Substitutions in an antibody Fv against a Burkholderiales transcriptional regulator

The target is a transcriptional regulator from Burkholderiales, possibly a single domain of it: MNEHPVEKAAALLGGYKALADRLGVSKSAVHQWKAEGRQVPPEHCPEIERLTLGAVRCEELNDKVDWAFVRRAGGQIPPCDEESVGGVPSPPK

The starting Fv, with each chain numbered sequentially: VH: QVQLKQSGAELMKPGASVKISCKATGYIFSFFPMEWVKQRPGHGLEWIGEILPVSGRTNYNEKFKGKATLTADTSSNTAYMQLSSLTSEDSAVYYCARLAFFYLGDNFQIVLDFWGQGTSVTVSS VL: DIQLTQSPASLSASVGETVTITCRASGNIKSLLAWYQQKQGKSPQLLVYNTNRLADGVPSRFSGSGSGTQYSLKINSLQPEDFGNYYCQHFDIPPITFGGGTKLELK

Structure prediction before any mutation:
């Protein structure tokens, strides 16, 4: 079965203390995100994704947020990137 | 649409402190780091540091530790940089810039996609 | 920390010429390189990301290339609006690293 995404992030960053320190939260908070019925709070998901260089994605960490909207590519990301979103990144309303 | 609006130009005396603001609109301010960059004529762009607004977590270029202090106010969507003990070396244009990251297929990308208009700080003799 | 060395620091060229600016990294940056254009009196603007992908609205006369530690920005058939400063940038988990810049001037 797949490893919990918080566990994977912690392993990639050198442990739970390392992850917690990089996020500016307590180690116990990070452990609690793994509890049944819990997810990583939305506001910490983007930084975990960044710190892991995309190896752990926001969608894995929290499934209740429209992450495409949150990422906002703006008008500066090329519209014709076939691998992103049909060319033009579309900001959600 | 994403906008970063910086406070206006500052004329300062040596030894003083100055606080520059960067107000963000058009995105969820607390979710993404704000980067700060220094530009002196002929010296290019220097990264000062970043702040993650949700936690107040900062990372500084070692060169700017003790010179720059980054804070953020999530209730006003405003990031701040304070420069202390000003000298002529601090005369520069200072930018805030938003970090953007996204996937391009399997490749993870990180760029500075929106920049503030810059704040000129001039330290007189 | 990764260091980025841009060359040349300054370049004079005429409209219609083709120029190449280079950026050398002190270690393998796995094509995670961006280029920024800064016109006089303006903020930097994203030009190229992921080594060779053009940002929205960037003319096709711009192209990026490279891998490992060696990267280039090429501008074919220079136009008057292309003069200004160019910076390469590598992003990892902090710190952020910029190249020293290249000033492209009208000859």
């Amino acid at each position: 079965m797949n490893e919990h995404p918080v566990e994977k992030a912690a392993a990639l960053l050198g442990g739970y203390k390392a992850l917690a320190d990089r996020l500016g939260v307590s180690k116990s908070a990070v452990h609690q995100w793994k509890a049944e019925g819990r997810q990583v709070p939305p506001e910490h998901c983007p930084e975990i994704e960044r710190l892991t260089l995309g190896a752990v994605r926001c969608e894995e960490l929290n499934d209740k947020v429209d992450w495409a909207f949150v990422r906002r590519a703006g008008g500066q990301i090329p519209p014709c990137d076939e691998e992103s979103v049909g060319g033009v990144p579309s900001p959600p309303k | 649409q994403v906008q970063l609006k910086q406070s206006g130009a500052e004329l300062m005396k040596p030894g003083a402190s100055v606080k520059i603001s960067c107000k963000a609109t058009g995105y969820i301010f607390s979710f993404f780091p704000m980067e700060w960059v220094k530009q002196r004529p002929g010296h290019g762009l220097e990264w000062i540091g970043e702040i993650l607004p949700v936690s107040g977590r900062t990372n500084y270029n070692e060169k700017f530790k003790g010179k720059a202090t980054l804070t953020a106010d999530t209730s006003s969507n405003t990031a701040y940089m304070q420069l202390s003990s000003l000298t002529s070396e601090d005369s520069a244009v200072y930018y805030c810039a938003r970090l953007a990251f996204f996937y391009l297929g399997d490749n993870f990308q990180i760029v500075l996609d929106f920049w503030g208009q810059g704040t000129s700080v001039t330290v007189s003799s | 920390d990764i260091q980025l060395t841009q060359s040349p620091a300054s370049l004079s060229a005429s409209v219609g010429e083709t120029v190449t600016i280079t950026c050398r990294a002190s270690g393998n940056i796995k094509s995670l390189l961006a280029w920024y254009q800064q016109k006089q009196g303006k903020s930097p603007q994203l030009l190229v990301y992921n080594t060779n992908r053009l940002a929205d609205g960037v003319p096709s006369r711009f192209s990026g290339s490279g891998s490992g530690t060696q990267y280039s920005l090429k501008i074919n058939s220079l136009q008057p609006e292309d003069f200004g400063n160019y910076y390469c940038q590598h992003f990892d988990i902090p710190p952020i690293t910029f190249g020293g810049g290249t000033k492209l001037e009208l000859k």

All structures and binding outcomes here come from computation, and none has been measured.

1. Is this binder improved by heavy-chain S55D with light-chain Y49V? It appears not; predicted binding worsens sharply. In the starting design, which is the reference, heavy-chain S55 hydrogen-bonds to the backbone of target L23 and rests on target G24, while light-chain Y49 lies against target I77 and P78. The variant has no reliable pose. A charge beside the target backbone or the loss of an aromatic ring could each be responsible.

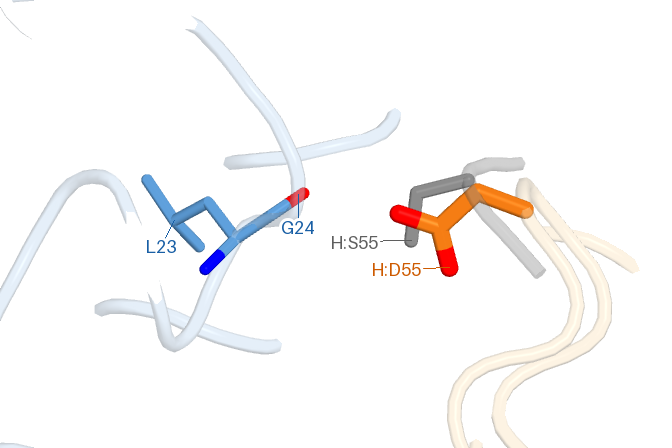
Heavy-chain S55D near target L23 and G24, with the old side chain gray, the new one orange and target residues blue. Here and below, any dashes link polar atoms that lie close in one sampled model; some don't hold up in repeat predictions, and the text doesn't count them.

2. What is the predicted binding consequence of heavy-chain L52R/L104H? Binding is reduced. Heavy-chain L52 sits against target E47; arginine adds a salt bridge there but also comes close to target R22 and R50, whose repulsion may outweigh it. Heavy-chain H104 loses the leucine's contact with target D81, and heavy-chain S55 loses its hydrogen bond to target L23.

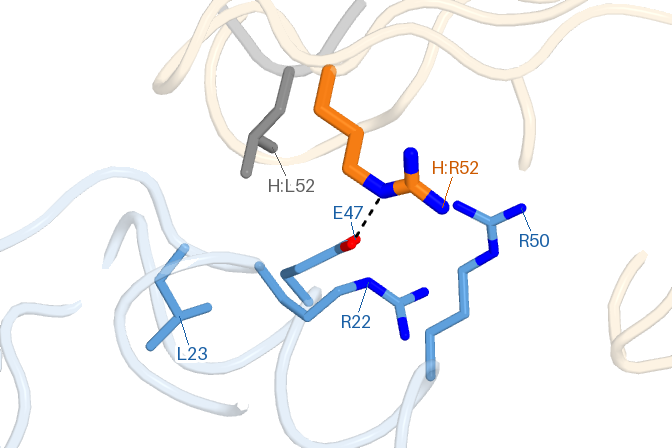
Heavy-chain L52R with target R22, L23, E47 and R50.

3. Does the heavy-chain G105K/I110A variant show higher predicted affinity than the reference? No, it is greatly diminished. Heavy-chain G105 has no lasting target contact and I110 only grazes target R50 and L53, so the contacts do not explain why the variant fails to settle into a pose. The glycine's flexibility or the isoleucine's bulk may help shape CDR-H3.

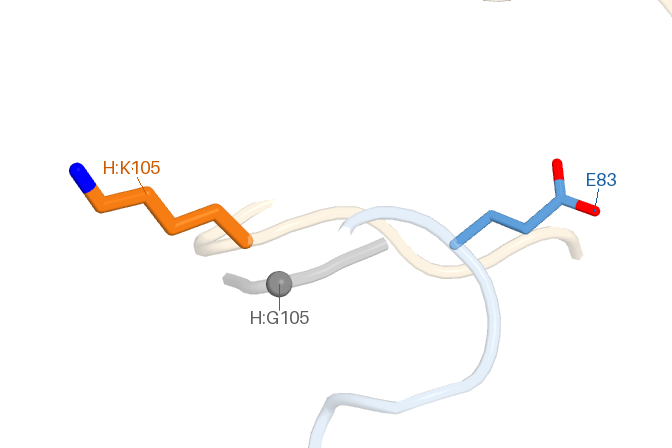
Heavy-chain G105K beside target E83.

4. If the binder carried heavy-chain F32Y/R57N, would its predicted binding get stronger? No, it would weaken greatly. Heavy-chain F32 touches target V70, and heavy-chain R57 hydrogen-bonds to the backbone of target D21. The variant's placement is uncertain. Asparagine may be too short to reach that backbone, or the tyrosine hydroxyl may suit a nonpolar contact poorly.

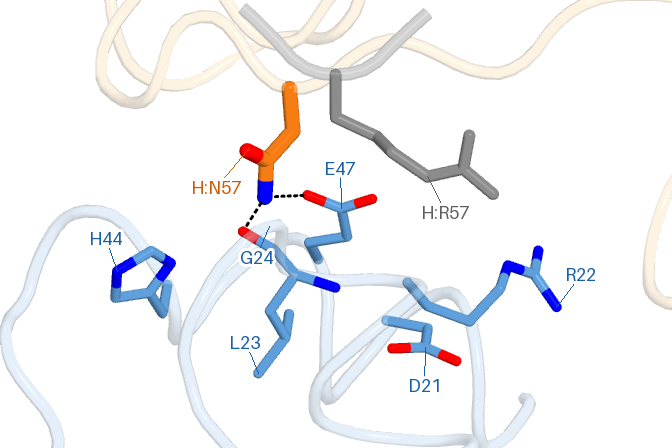
Heavy-chain R57N with target D21, R22, L23, G24, H44 and E47.

5. Is predicted binding lower or higher after heavy-chain F101Y/L104I? Neither; it is essentially the same, and the reference stays. Heavy-chain Y101 keeps the ring's contacts with target P46 and R50 and adds target E49, while heavy-chain I104 lets go of target D81. Heavy-chain Y103 trades a hydrogen bond to the target G54 backbone for one to target E49. Either ring seems acceptable at heavy-chain 101, and the target D81 contact looks dispensable.

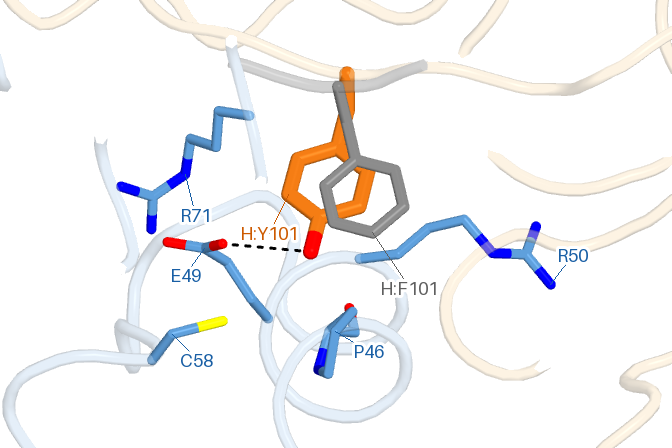
Heavy-chain F101Y with target P46, E49, R50, C58 and R71.

6. Is the binder improved by heavy-chain D113G with light-chain F91W? It appears not; predicted binding hardly changes. Heavy-chain 113 gives up a faint contact with target Q76, and the larger light-chain W91 just reaches target R50. As the pose shifts, heavy-chain I110 gains contact with target R50 while heavy-chain P33 loses it. Such exchanges plausibly cancel.

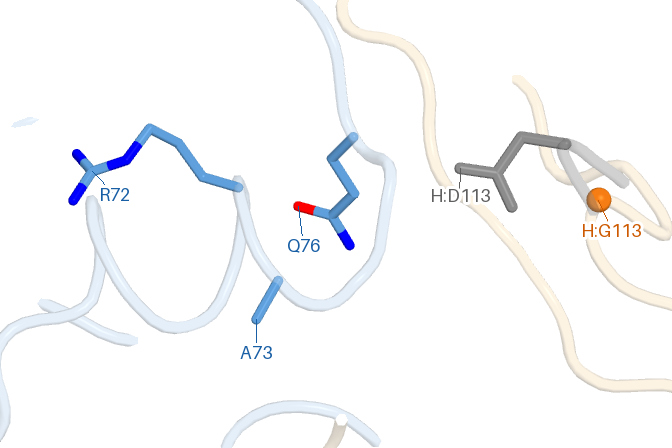
Heavy-chain D113G near target R72, A73 and Q76.

7. What does heavy-chain F31G/L104F do to predicted binding? It reduces it severely. Heavy-chain F31 in CDR-H1 covers a largely nonpolar patch formed by target P42, E43, P46, W67 and V70. Glycine has no side chain to fill it, and no dependable pose emerges. That is the likelier cause, since heavy-chain L104 touches only target D81, though a bulky phenylalanine there could also interfere.

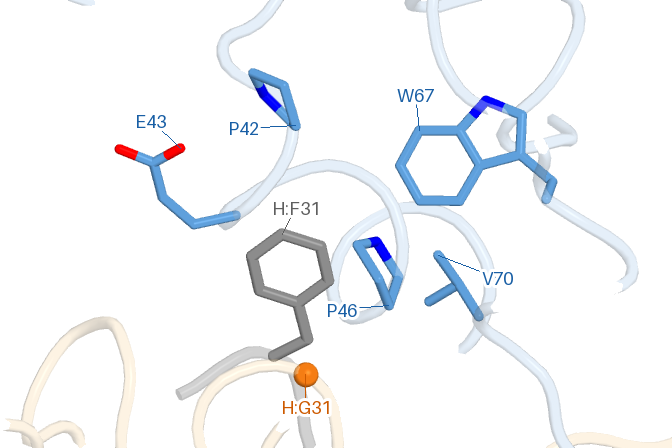
Heavy-chain F31G, laid onto the earlier design's pose, with target P42, E43, P46, W67 and V70.

8. Does the light-chain D92L/I96Y variant show higher predicted affinity than the reference? Yes, it is enhanced, and this design becomes the reference. Light-chain I96 makes no stable contact, whereas the longer tyrosine hydrogen-bonds to target R50. Light-chain L92 only brushes target L53, as the aspartate did, but removes a charge beside that nonpolar residue. The pose shifts, bringing heavy-chain I28 onto target V70 and drawing heavy-chain S55 off target L23 and G24. The new bond to target R50 is a plausible contributor, though its effect is not isolated.

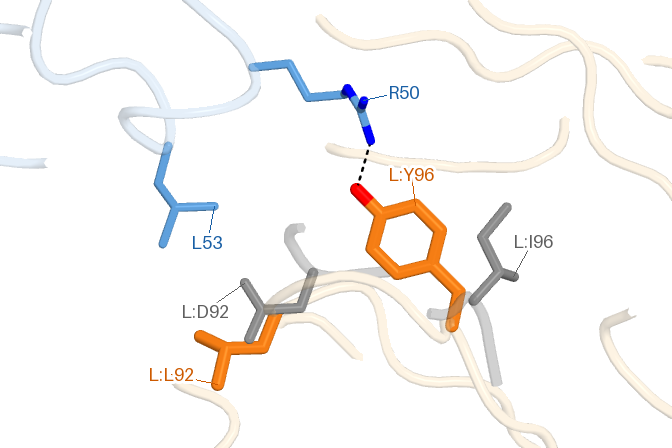
Light-chain I96Y and D92L with target R50 and L53.

9. If the binder carried heavy-chain S55T and light-chain I93D, would its predicted binding get stronger? Yes, it would, and both are kept in the new reference. Heavy-chain S55 by now only skims target L23; threonine, still neutral but with an extra methyl group, settles against target E43. Light-chain 93 goes from a marginal contact with target R22 to a salt bridge, and heavy-chain R57 gains a hydrogen bond to the same residue's backbone. These gains apparently outweigh lost heavy-chain contacts with target G74.

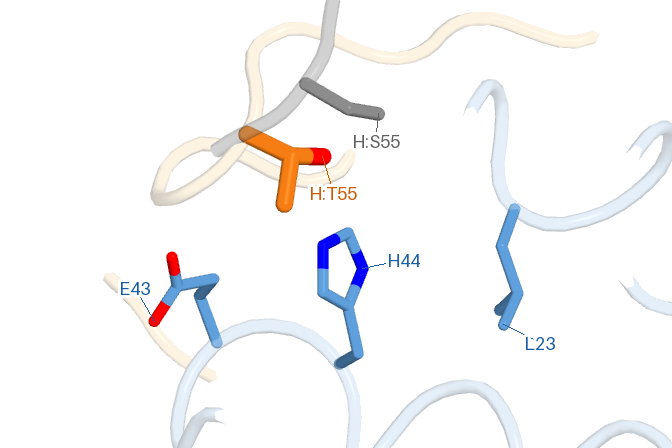
Heavy-chain S55T with target L23, E43 and H44.

10. Is predicted binding lower or higher after heavy-chain F102G/G105T? Neither; it stays about level, so the reference is unchanged. Removing the heavy-chain F102 ring ends its contact with target I77, but the pose moves and light-chain Y49 takes up that residue. The backbone of heavy-chain T105 forms hydrogen bonds with target R57, D81 and S84. The rearrangement may compensate for the missing ring.

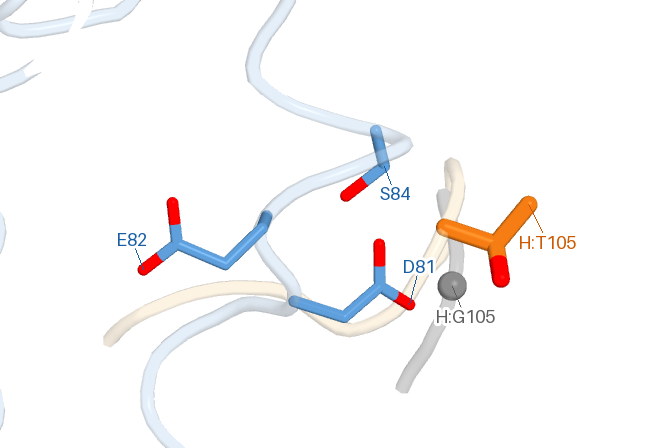
Heavy-chain G105T with target D81, E82 and S84.

11. Is the binder improved by heavy-chain F31R/L99M? It appears not; predicted binding is far worse. In the reference, heavy-chain F31 lies on target P46 and V70, and heavy-chain L99 on target R50. The variant cannot be placed with confidence. A charged arginine is a poor match for the nonpolar patch, and together with round 7 this suggests the ring matters, although the methionine may share the blame.

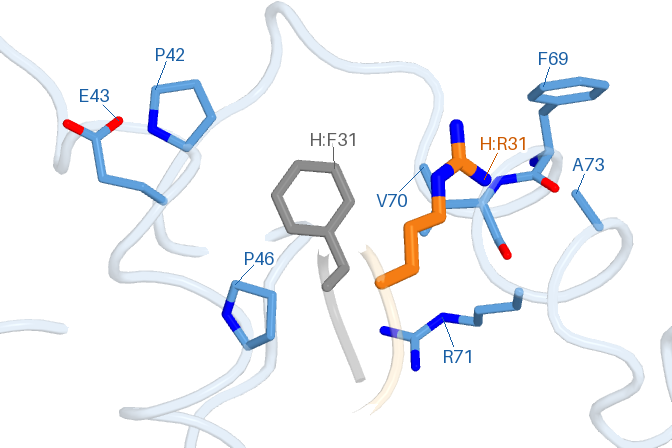
Heavy-chain F31R, laid onto the earlier design's pose, with target P42, E43, P46, F69, V70, R71 and A73.

12. What is the predicted effect of heavy-chain L52R/D106T on binding? Binding is reduced. Heavy-chain L52 lightly touches target E43 and E47; arginine forms a salt bridge with target E47 and a hydrogen bond to the target L23 backbone. However, heavy-chain T106 cannot keep the aspartate's salt bridge to target R57, and the shifted pose pulls heavy-chain I110 off target R50. As in round 2, the arginine's new bridge brings no net gain, perhaps because its bulk disturbs neighbouring contacts.

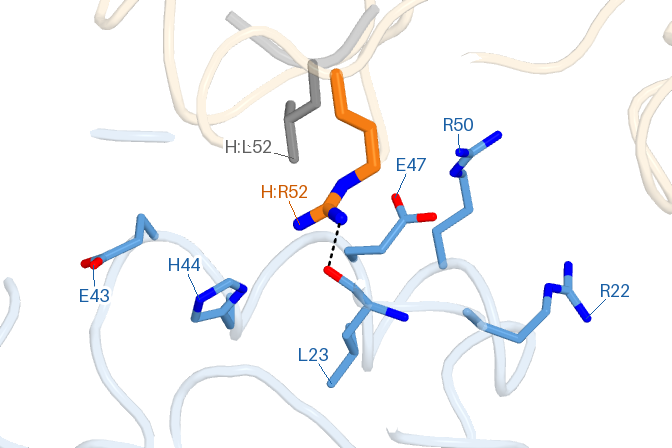
Heavy-chain L52R with target R22, L23, E43, H44, E47 and R50.

13. Does the heavy-chain F102Y/D113S variant show higher predicted affinity than the reference? No, it is diminished. Heavy-chain Y102 retains only a trace of the contact with target I77, and heavy-chain 113 has no steady partner before or after. The pose moves and the salt bridge from heavy-chain D106 to target R57 breaks. Variants with glycine at either substituted position held level, so the cause is unclear.

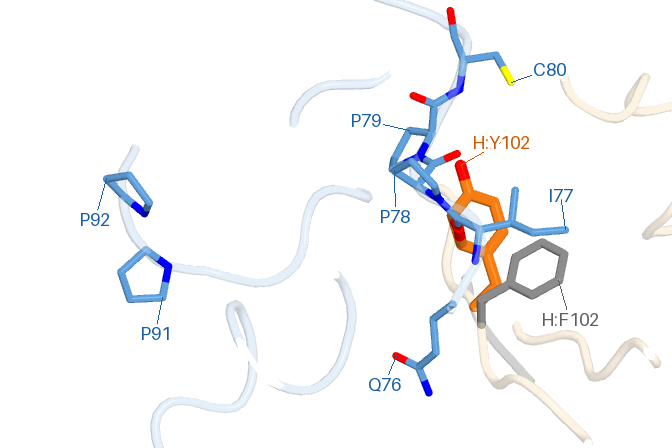
Heavy-chain F102Y with target Q76, I77, P78, P79, C80, P91 and P92.

14. If the binder carried light-chain L32Y/D56E, would its predicted binding get stronger? No, it would stay about the same, and neither is kept. Tyrosine at light-chain 32 rests on target L53 just as leucine does. The longer light-chain E56 reaches target K93, which the aspartate does not, but a contact with the very end of the target chain is probably too mobile to add much.

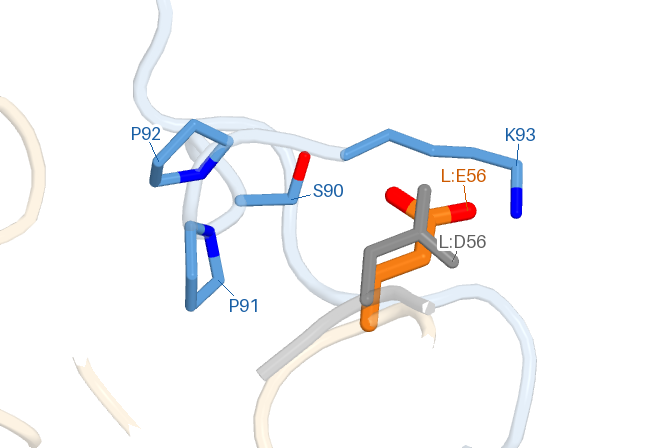
Light-chain D56E with target S90, P91, P92 and K93.

15. Is predicted binding lower or higher after heavy-chain E50N/D106E? It is much lower. Heavy-chain E50 forms a salt bridge with target R50, despite lying near the like-charged target E47, and heavy-chain D106 forms one with target R57. No trustworthy pose remains. Glutamate preserves the charge at heavy-chain 106 while asparagine removes it at heavy-chain 50, so losing the bridge to target R50 is the more likely explanation.

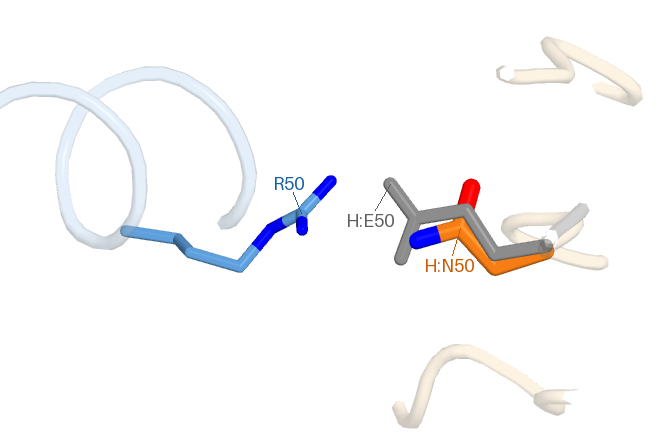
Heavy-chain E50N, laid onto the earlier design's pose, with target R50.

16. Is the binder improved by heavy-chain V54S/Q109N? It appears so; predicted binding strengthens, and the variant becomes the reference. Heavy-chain S54 keeps the valine's contact with target E43 and adds a hydrogen bond to its backbone. Heavy-chain 109 has no steady contact either way, though it could influence loop shape. In the shifted pose, heavy-chain F31 gains target W67 and heavy-chain T55 gains target H44. The bridge from heavy-chain D106 to target R57 disappears, suggesting it is not essential.

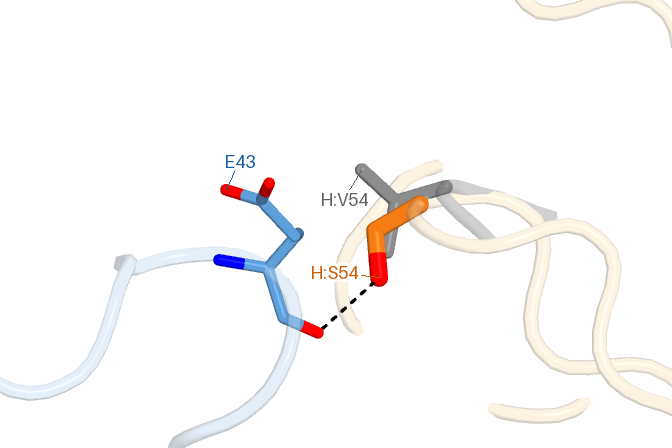
Heavy-chain V54S with target E43.

The best design carries heavy-chain V54S/S55T/Q109N and light-chain D92L/I93D/I96Y. It is predicted to bind far better than the starting Fv, with moderate confidence in the modelled interface.

Its sequence is: VH: QVQLKQSGAELMKPGASVKISCKATGYIFSFFPMEWVKQRPGHGLEWIGEILPSTGRTNYNEKFKGKATLTADTSSNTAYMQLSSLTSEDSAVYYCARLAFFYLGDNFNIVLDFWGQGTSVTVSS VL: DIQLTQSPASLSASVGETVTITCRASGNIKSLLAWYQQKQGKSPQLLVYNTNRLADGVPSRFSGSGSGTQYSLKINSLQPEDFGNYYCQHFLDPPYTFGGGTKLELK

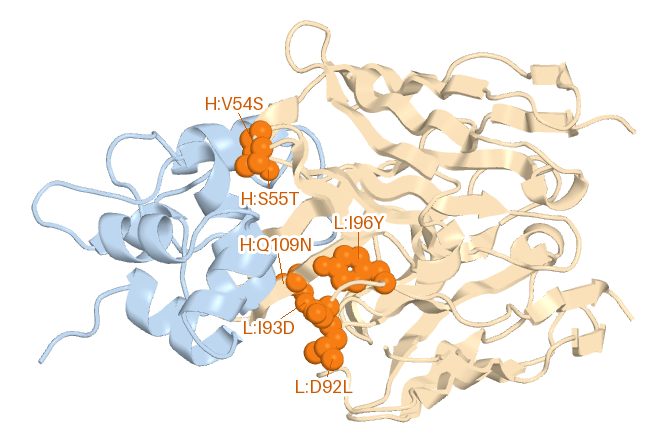
The whole final complex, with the target pale blue, the binder pale orange and side chains that differ from the start as orange spheres.

Because substitutions came in pairs, the lessons for single positions are inferences. The predictions favor a binder that surrounds target R50, with an acid at heavy-chain 50, a hydrogen-bonding tyrosine at light-chain 96, and nonpolar or aromatic side chains at heavy-chain 99, 101 and 110. They also favor an aromatic ring at heavy-chain 31 over target P42, P46, W67 and V70. Small, neutral hydroxyl side chains at heavy-chain 54 and 55 suit target E43 and H44. Target R22 is well served by an acid at light-chain 93, with heavy-chain R57 reaching the backbone of target D21 and R22. Heavy-chain Y103 and F108 and light-chain L32 cover the surface around target E49, L53 and G54.

The predictions argue against stripping the ring from heavy-chain 31, neutralizing heavy-chain 50, placing arginine at heavy-chain 52 or aspartate at heavy-chain 55, and shortening heavy-chain 57. New contacts with the target's C-terminal tail bring no clear predicted gain by themselves, so the helical face around target E43, P46 and R50 is the better place to build.